Designing a nanobody against a bacterial four helix bundle protein

How can a binder grip an exposed aromatic ring, satisfy the polar backbone around it and accommodate acidic side chains nearby? That is the problem posed by this site on a bacterial four helix bundle protein, where a short loop carrying a phenylalanine follows a helix bearing glutamates. All structures and binding effects described here are computed, not measured.

Target sequence: MKRDIVERTYSLALRIIKFVKTLPKETSVFVLGRQLVASGTSIAANVEEAQGAFSKDDFIYKMQTAFKEALETNLWLRLIFDAKLSDASELKSLLQESTEIKKILASIVKNSKK

Starting nanobody: QVQLVESGGGVVQPGRSLRLSCAASGFTFPITSMGWYRQAPGKQRELVARIIFVNSTTNYADSVKGRFTISRDNSKNTMYLQMNSLKPEDTAVYYCAAGTIDPGLRLSSYWGQGTQVTVSS

Folding the sequences together gives this model.
């Protein structure tokens, strides 16, 4: 069953918050984890704000912002993976979901401009 | 057919209260948010209050915080704006607004006809 983008982005944010707790307790890793939580939760925040839009321009702006945050979230997850900071199966799952959410947000922005 | 019908406007003295209602009907797609805008003569239309249905988040203009409360009747498509401690600066036409998002994830917005609120001694 497909979940809508609002539910999926909220769920991703929660999973990221929980995942970051599993990272090594080192200064550089801690900084990376904070960045990941910030960008990952901002996806959901902007998608929920877009639900409150009363104009096409406001809707597009919020969804574009969510897309930018999804790109950043995917970057941090890839860095964690490539730097071997986690081998948890959750990391691979988060990479897949963030990539799918990124693509959906890109499509929403593109279609909303038409 | 989609309709947003405002009611509850009127002329009141400063310090008094009014309650605006907006009845929504005829929507094909679920309403995702509702809100109130106002426009005073010679000024731009401004957001007064909104409620986002998915998480019940409310937002208010700074000028009305603590005085105005947006709410909805969960049993049916009616939204309210409780306006307390009214000031002459609140004089405006108040518009109900609603947003929907269709299965194609496209936004549509809908507006009521407006109801006049006049605050004067």
């Amino acid at each position: 069953m497909k979940r809508d983008i609002v539910e999926r982005t909220y769920s991703l944010a929660l999973r990221i918050i929980k995942f970051v707790k599993t990272l090594p307790k080192e200064t550089s890793v801690f900084v990376l984890g904070r960045q990941l939580v910030a960008s990952g939760t901002s996806i959901a925040a902007n998608v929920e704000e877009a639900q409150g839009a009363f104009s096409k321009d406001d809707f597009i702006y919020k969804m574009q912002t969510a897309f930018k945050e999804a790109l950043e979230t995917n970057l941090w997850l890839r860095l964690i993976f490539d730097a071997k900071l986690s081998d948890a199966s959750e990391l691979k799952s988060l990479l897949q979901e963030s990539t799918e959410i990124k693509k959906i947000l890109a499509s929403i922005v593109k279609n909303s401009k038409k | 057919q989609v309709q947003l019908v405002e009611s509850g406007g009127g002329v009141v003295q400063p310090g008094r209260s009014l309650r605006l209602s907006c009845a929504a009907s005829g929507f094909t797609f679920p309403i995702t948010s509702m809100g109130w805008y106002r426009q005073a003569p010679g000024k731009q239309r401004e957001l007064v209050a909104r409620i986002i249905f998915v998480n019940s988040t409310t937002n208010y203009a700074d000028s009305v915080k603590g005085r105005f409360t947006i709410s909805r009747d969960n049993s049916k498509n009616t939204m309210y704006l409780q306006m307390n401690s009214l000031k002459p600066e609140d004089t405006a036409v108040y518009y109900c607004a609603a947003g929907t998002i269709d299965p194609g994830l496209r936004l549509s917005s809908y507006w009521g006809q407006g109801t006049q609120v006049t605050v004067s001694s």

Residues are numbered sequentially along each chain, not by an antibody convention. At the start, the binder's framework Y37 and residues from its binding loops, CDR1, CDR2 and CDR3, surround target F54. Each mutant is built on and compared with the current lead, initially this starting design.

1. What does L107I in CDR3 do? Result: It ranks lower. Binder L107 rests against target A53, S55 and F59, whereas the mutant cannot be placed reliably. Isoleucine is similarly hydrophobic but branches nearer the backbone, so shape probably matters here.

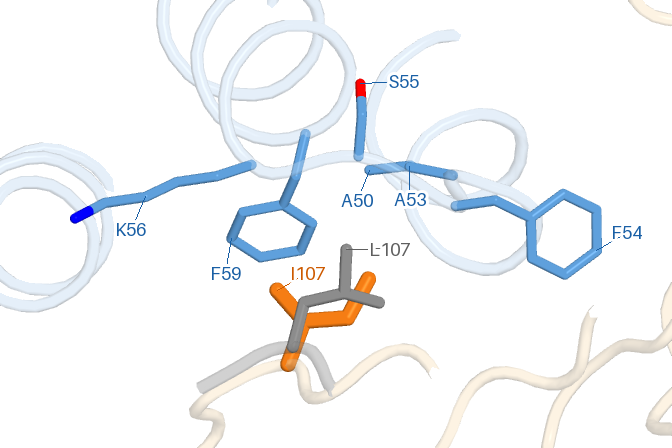
L107I, with the old side chain gray, the new one orange and target residues, including A53, S55 and F59, blue. These views use one predicted model apiece and draw its polar contacts as dashes; some don't hold up in repeat predictions, and the text doesn't count them.

2. How does S33A in CDR1 fare with L107R in CDR3? Result: Predicted binding is weaker. Binder S33 hydrogen-bonds to the backbone of target Q51, and L107 supplies nonpolar packing; the mutant has no dependable bound model. Burying arginine's charge could be costly, but this pair does not separate the mutations.

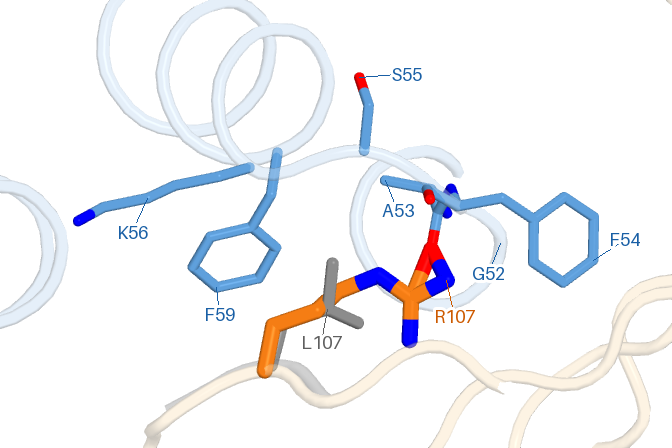
L107R beside target A53, F54, S55 and F59.

3. What follows from M34W in CDR1? Result: The mutant scores far below the current lead. Binder M34 only grazes target F54, and the tryptophan's contacts are uncertain. This position usually faces a nanobody's core, so a bulky ring may distort the binding loops.

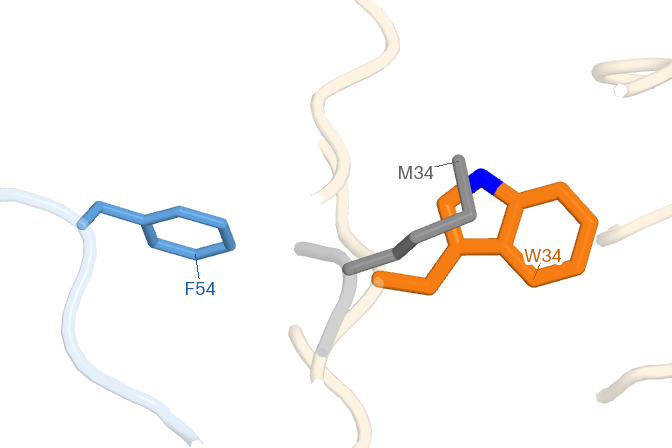
M34W with target F54.

4. What about S33H in CDR1 with N55H in CDR2? Result: The ranking is essentially unchanged, and the current lead stays. Binder H33 keeps the hydrogen bond to target Q51's backbone and adds one to that of A53, but binder H55 loses asparagine's bond to target E48. Binder T32 also loses its bond to target Q51, and binder I101 its packing against target F59. Gains and losses may cancel.

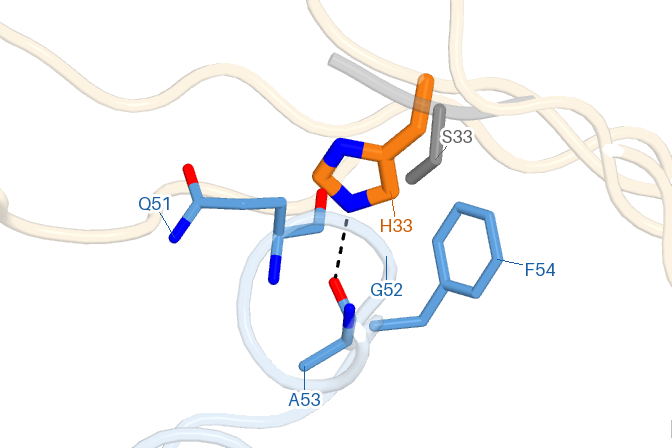
S33H alongside target Q51, G52, A53 and F54.

5. How does I101F in CDR3 compare? Result: It is expected to hurt. Binder I101 lies against target Q51 and F59, and no convincing arrangement emerges with phenylalanine. A larger, flat ring may fit that space poorly.

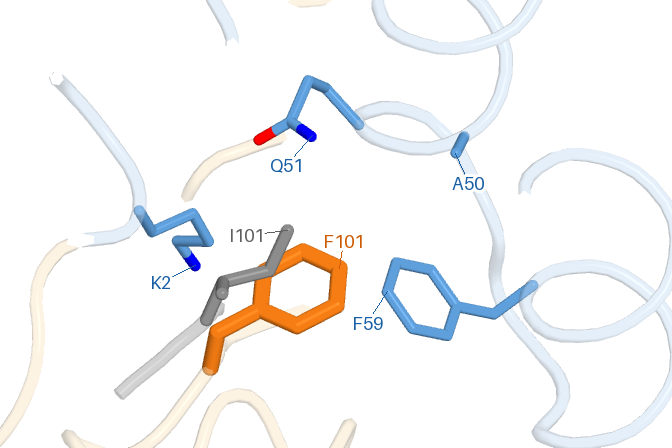
I101F near target Q51 and F59.

6. What does S33A in CDR1 do alone? Result: It ranks higher and becomes the current lead. Binder A33 gives up serine's hydrogen bond to target Q51 but still contacts target G52 and F54, while binder R106 gains a bond to the backbone of target K114. A methyl group may suit the neighboring ring better than a hydroxyl does. This also implicates L107R in mutant 2.

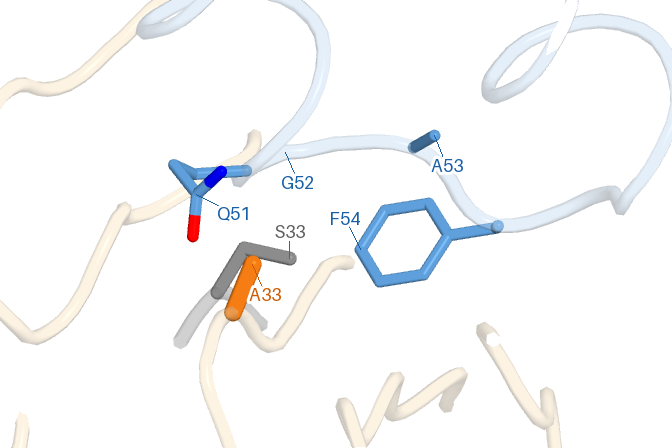
S33A with target Q51, G52 and F54.

7. What happens with T32V in CDR1 and I52S in CDR2? Result: The modelled interaction gets much weaker. Binder T32 hydrogen-bonds to target Q51's backbone, and binder I52 covers target Q51 and G52. Valine lacks the hydroxyl and serine the nonpolar bulk, so either could explain why the mutant finds no clear placement.

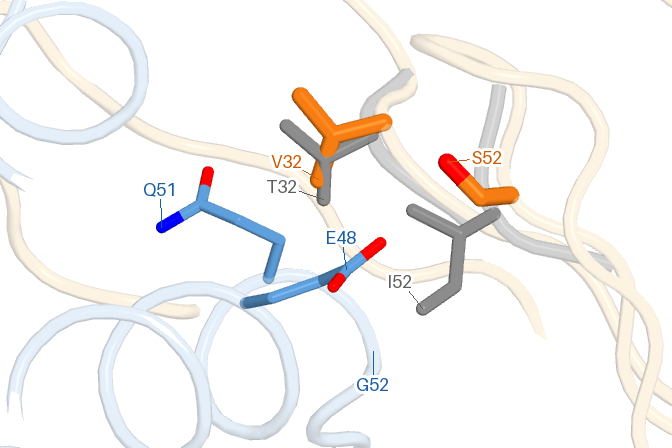
T32V and I52S overlaid on the earlier design's pose, with target E48, Q51 and G52.

8. Where does L107W in CDR3 rank? Result: Far lower. Binder L107 now nestles among target A53, F54, S55 and F59, while the tryptophan mutant yields no trustworthy complex. Together with L107I, this suggests a need for leucine's shape beyond simple hydrophobicity.

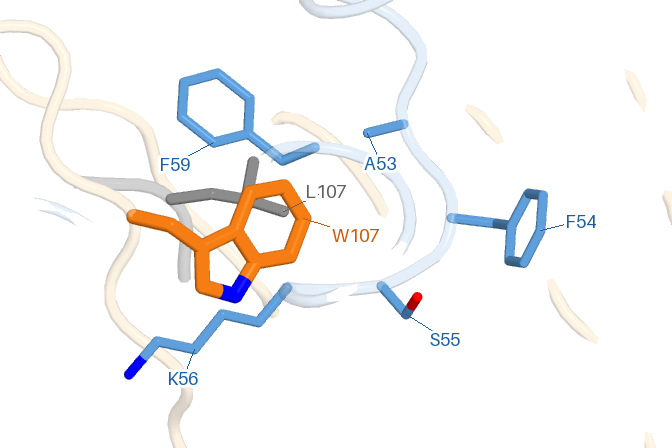
L107W near target A53, F54, S55 and F59.

9. What is the effect of G99D in CDR3? Result: Predicted binding is much weaker. Binder G99 just brushes target A53 and F54, and where aspartate would sit is unresolved. There may be little room for a side chain, particularly a charged one.

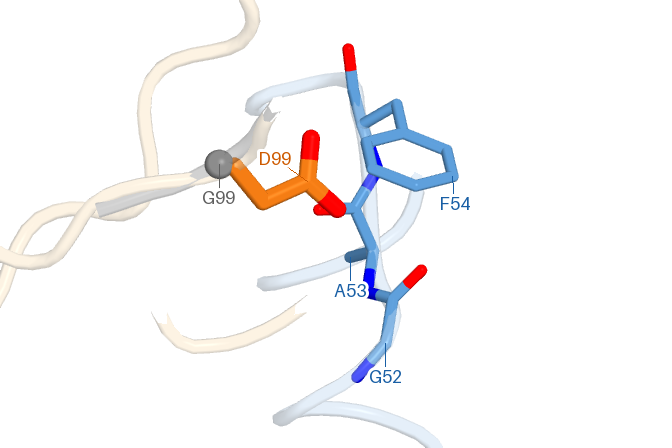
G99D superimposed on the earlier design's pose, beside target A53 and F54.

10. How do N55P in CDR2 and L107V in CDR3 fare? Result: They score far below the current lead. Proline lacks the amide with which binder N55 bonds to target E48, and valine has less reach than leucine toward the target's loop. With no reliable structure, either remains a plausible cause.

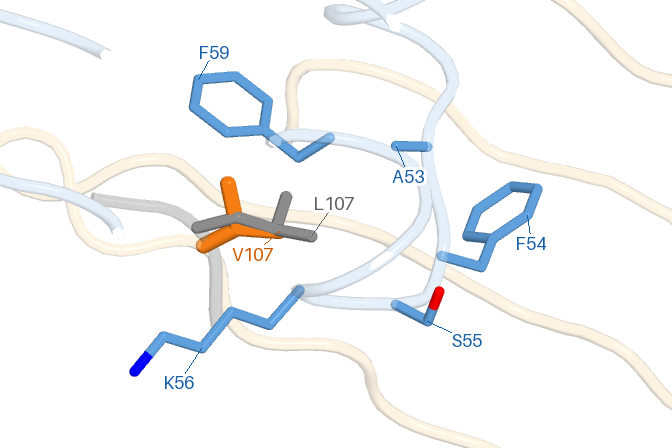
L107V with target A53, F54, S55 and F59.

11. What comes of G99S with S109D, both in CDR3? Result: The pair is expected to hurt greatly. Binder S109 touches target F54 and hydrogen-bonds to its backbone, with binder G99 close by. The mutant's contacts are unknown, but crowding at 99 or charge beside the ring could be responsible.

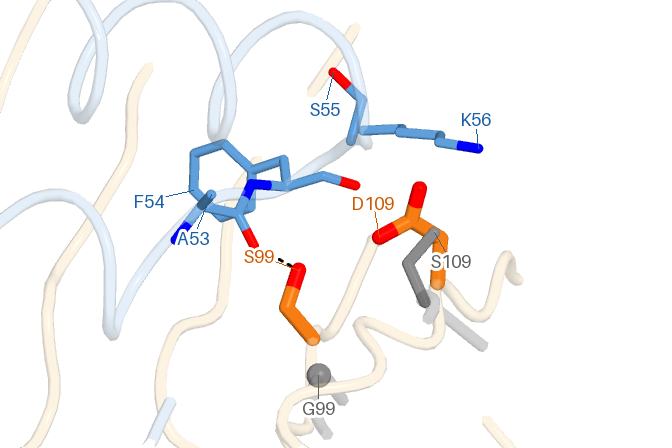
G99S and S109D beside target A53, F54 and S55.

12. What does R106G in CDR3 change? Result: The design ranks much lower. Binder R106 leans on target K114 and bonds to its backbone; with glycine, no settled complex is predicted. Lost contact or a more flexible CDR3 may be the reason.

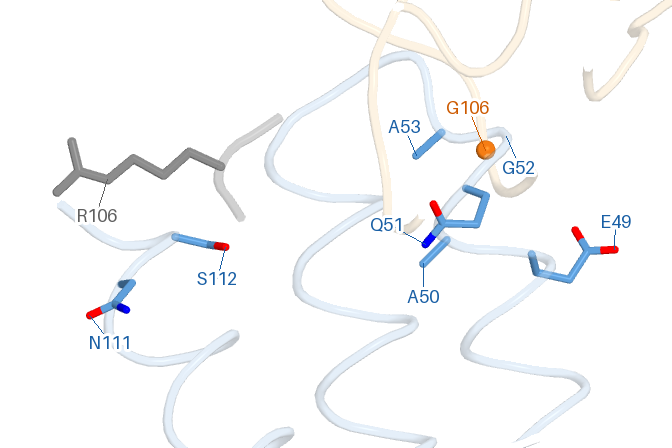
R106G laid onto the earlier design's pose, with target residues including N111 and S112.

13. How does M34V in CDR1 fare with T57R in CDR2? Result: The modelled interaction gets stronger, and both mutations enter the current lead. Binder V34, like methionine, only skims target F54. Binder T57 had no persistent contact, whereas R57 forms a salt bridge with target E49. Binder T32 and I101 also pick up packing against target Q51, and binder V54 against target E48. Charge pairing is a plausible explanation, though neither mutation is tested alone.

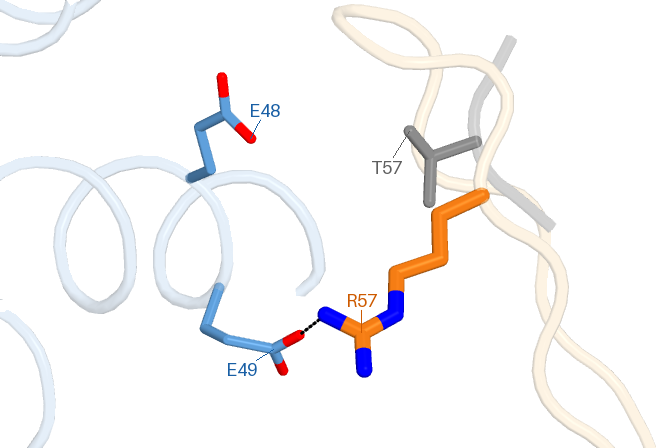
T57R with target E48 and E49.

14. What about T32N in CDR1 with I101L in CDR3? Result: This mutant scores far below the current lead. Both original residues contact target Q51, and binder I101 also meets target F59. The replacements keep similar chemistry yet give no credible bound arrangement, suggesting that geometry matters at one or both positions.

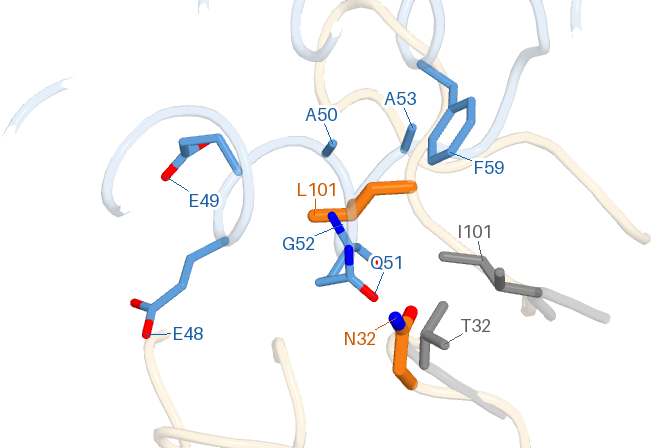
T32N and I101L overlaid on the earlier design's pose, near target Q51 and F59.

15. What happens when T32V in CDR1 joins S109D in CDR3? Result: Predicted binding is far weaker. Binder T32 and S109 hydrogen-bond to the target backbone at Q51 and F54, respectively. The mutant lacks both hydroxyls and cannot be positioned with confidence. Losing those bonds may matter, but neither mutation is isolated.

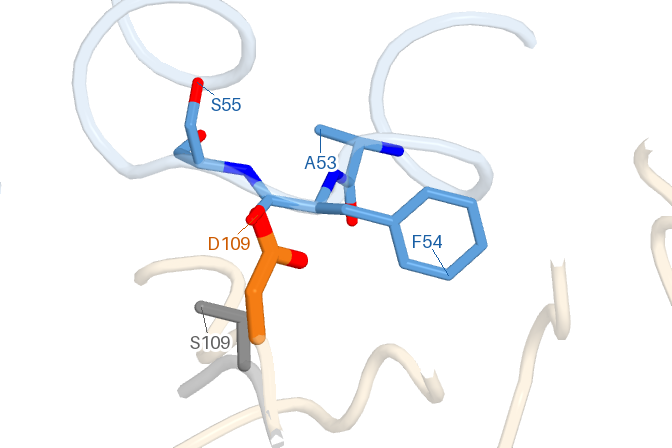
S109D superimposed on the earlier design's pose, with target A53, F54 and S55.

16. How does R50L in CDR2 compare? Result: It is expected to hurt severely. Binder R50 forms a salt bridge with target E49, bonds to target G52's backbone and lies against target G52 and F54. Leucine can make neither polar interaction, which probably explains the absence of a well-defined complex.

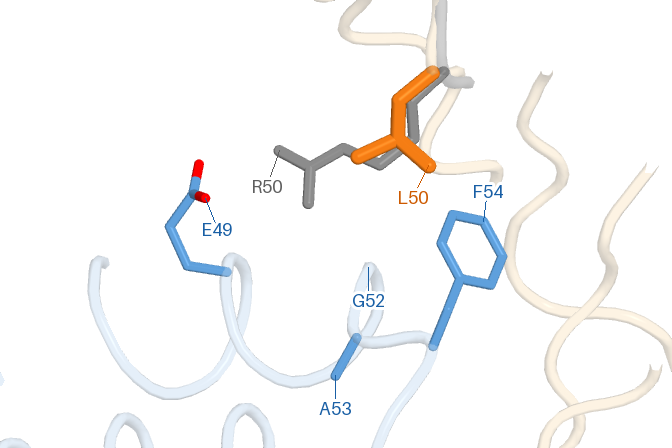
R50L laid onto the earlier design's pose, beside target E49, G52 and F54.

17. What follows from N55R in CDR2 with L105G in CDR3? Result: The mutant ranks higher and becomes the current lead. Binder R55 replaces asparagine's hydrogen bond to target E48 with a salt bridge and rests against target Y10. Binder G105 largely gives up leucine's contact with target I108, and binder T32 loses its packing against target Q51. Meanwhile, binder R57 adds a salt bridge to target E48, the backbone of binder G104 bonds to target N111, and binder L107 regains contact with target F54. Added positive charge and a loop freed to shift may both contribute, but their shares are unknown.

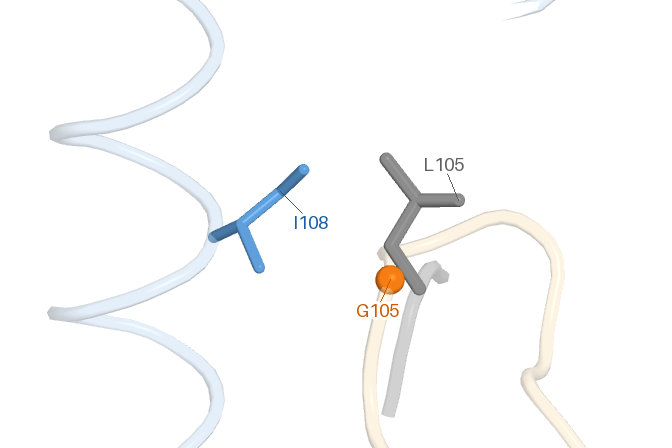
L105G with target I108.

Mutant 17 is the best design overall. Carrying S33A, M34V, N55R, T57R and L105G, it ranks far higher than the start, and its interface is predicted with confidence.

Final nanobody: QVQLVESGGGVVQPGRSLRLSCAASGFTFPITAVGWYRQAPGKQRELVARIIFVRSRTNYADSVKGRFTISRDNSKNTMYLQMNSLKPEDTAVYYCAAGTIDPGGRLSSYWGQGTQVTVSS

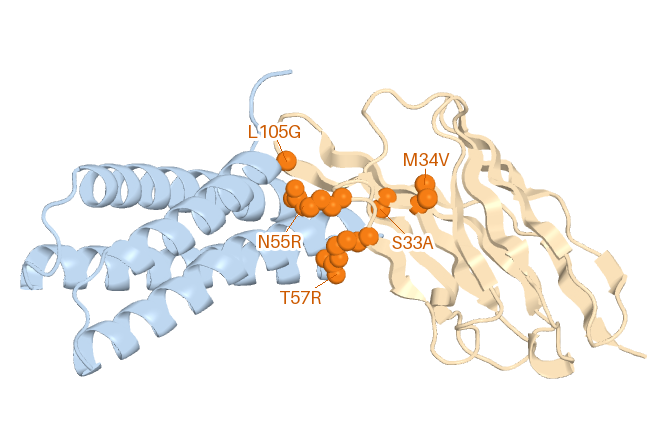
The whole final complex, with the target pale blue, the binder pale orange and side chains that differ from the start as orange spheres.

What does this target want from a binder? The predictions favor a close enclosure of target F54 by binder A33, Y37, R50, A97, L107 and S109, with alanine preferred to serine at 33 and leucine preferred at 107. Binder I52 and I101 extend the nonpolar packing around target Q51. Facing target E48 and E49, they favor arginines at binder positions 50, 55 and 57, although only R50 is tested alone.

The predictions also favor keeping the binder's G99, its R106 and the small hydroxyl side chains of T32 and S109, with the evidence for those hydroxyls coming from paired mutations. In the binder, they argue against large rings at 34, 101 or 107, charged replacements at 99, 107 or possibly 109, and assuming that leucine and isoleucine are interchangeable.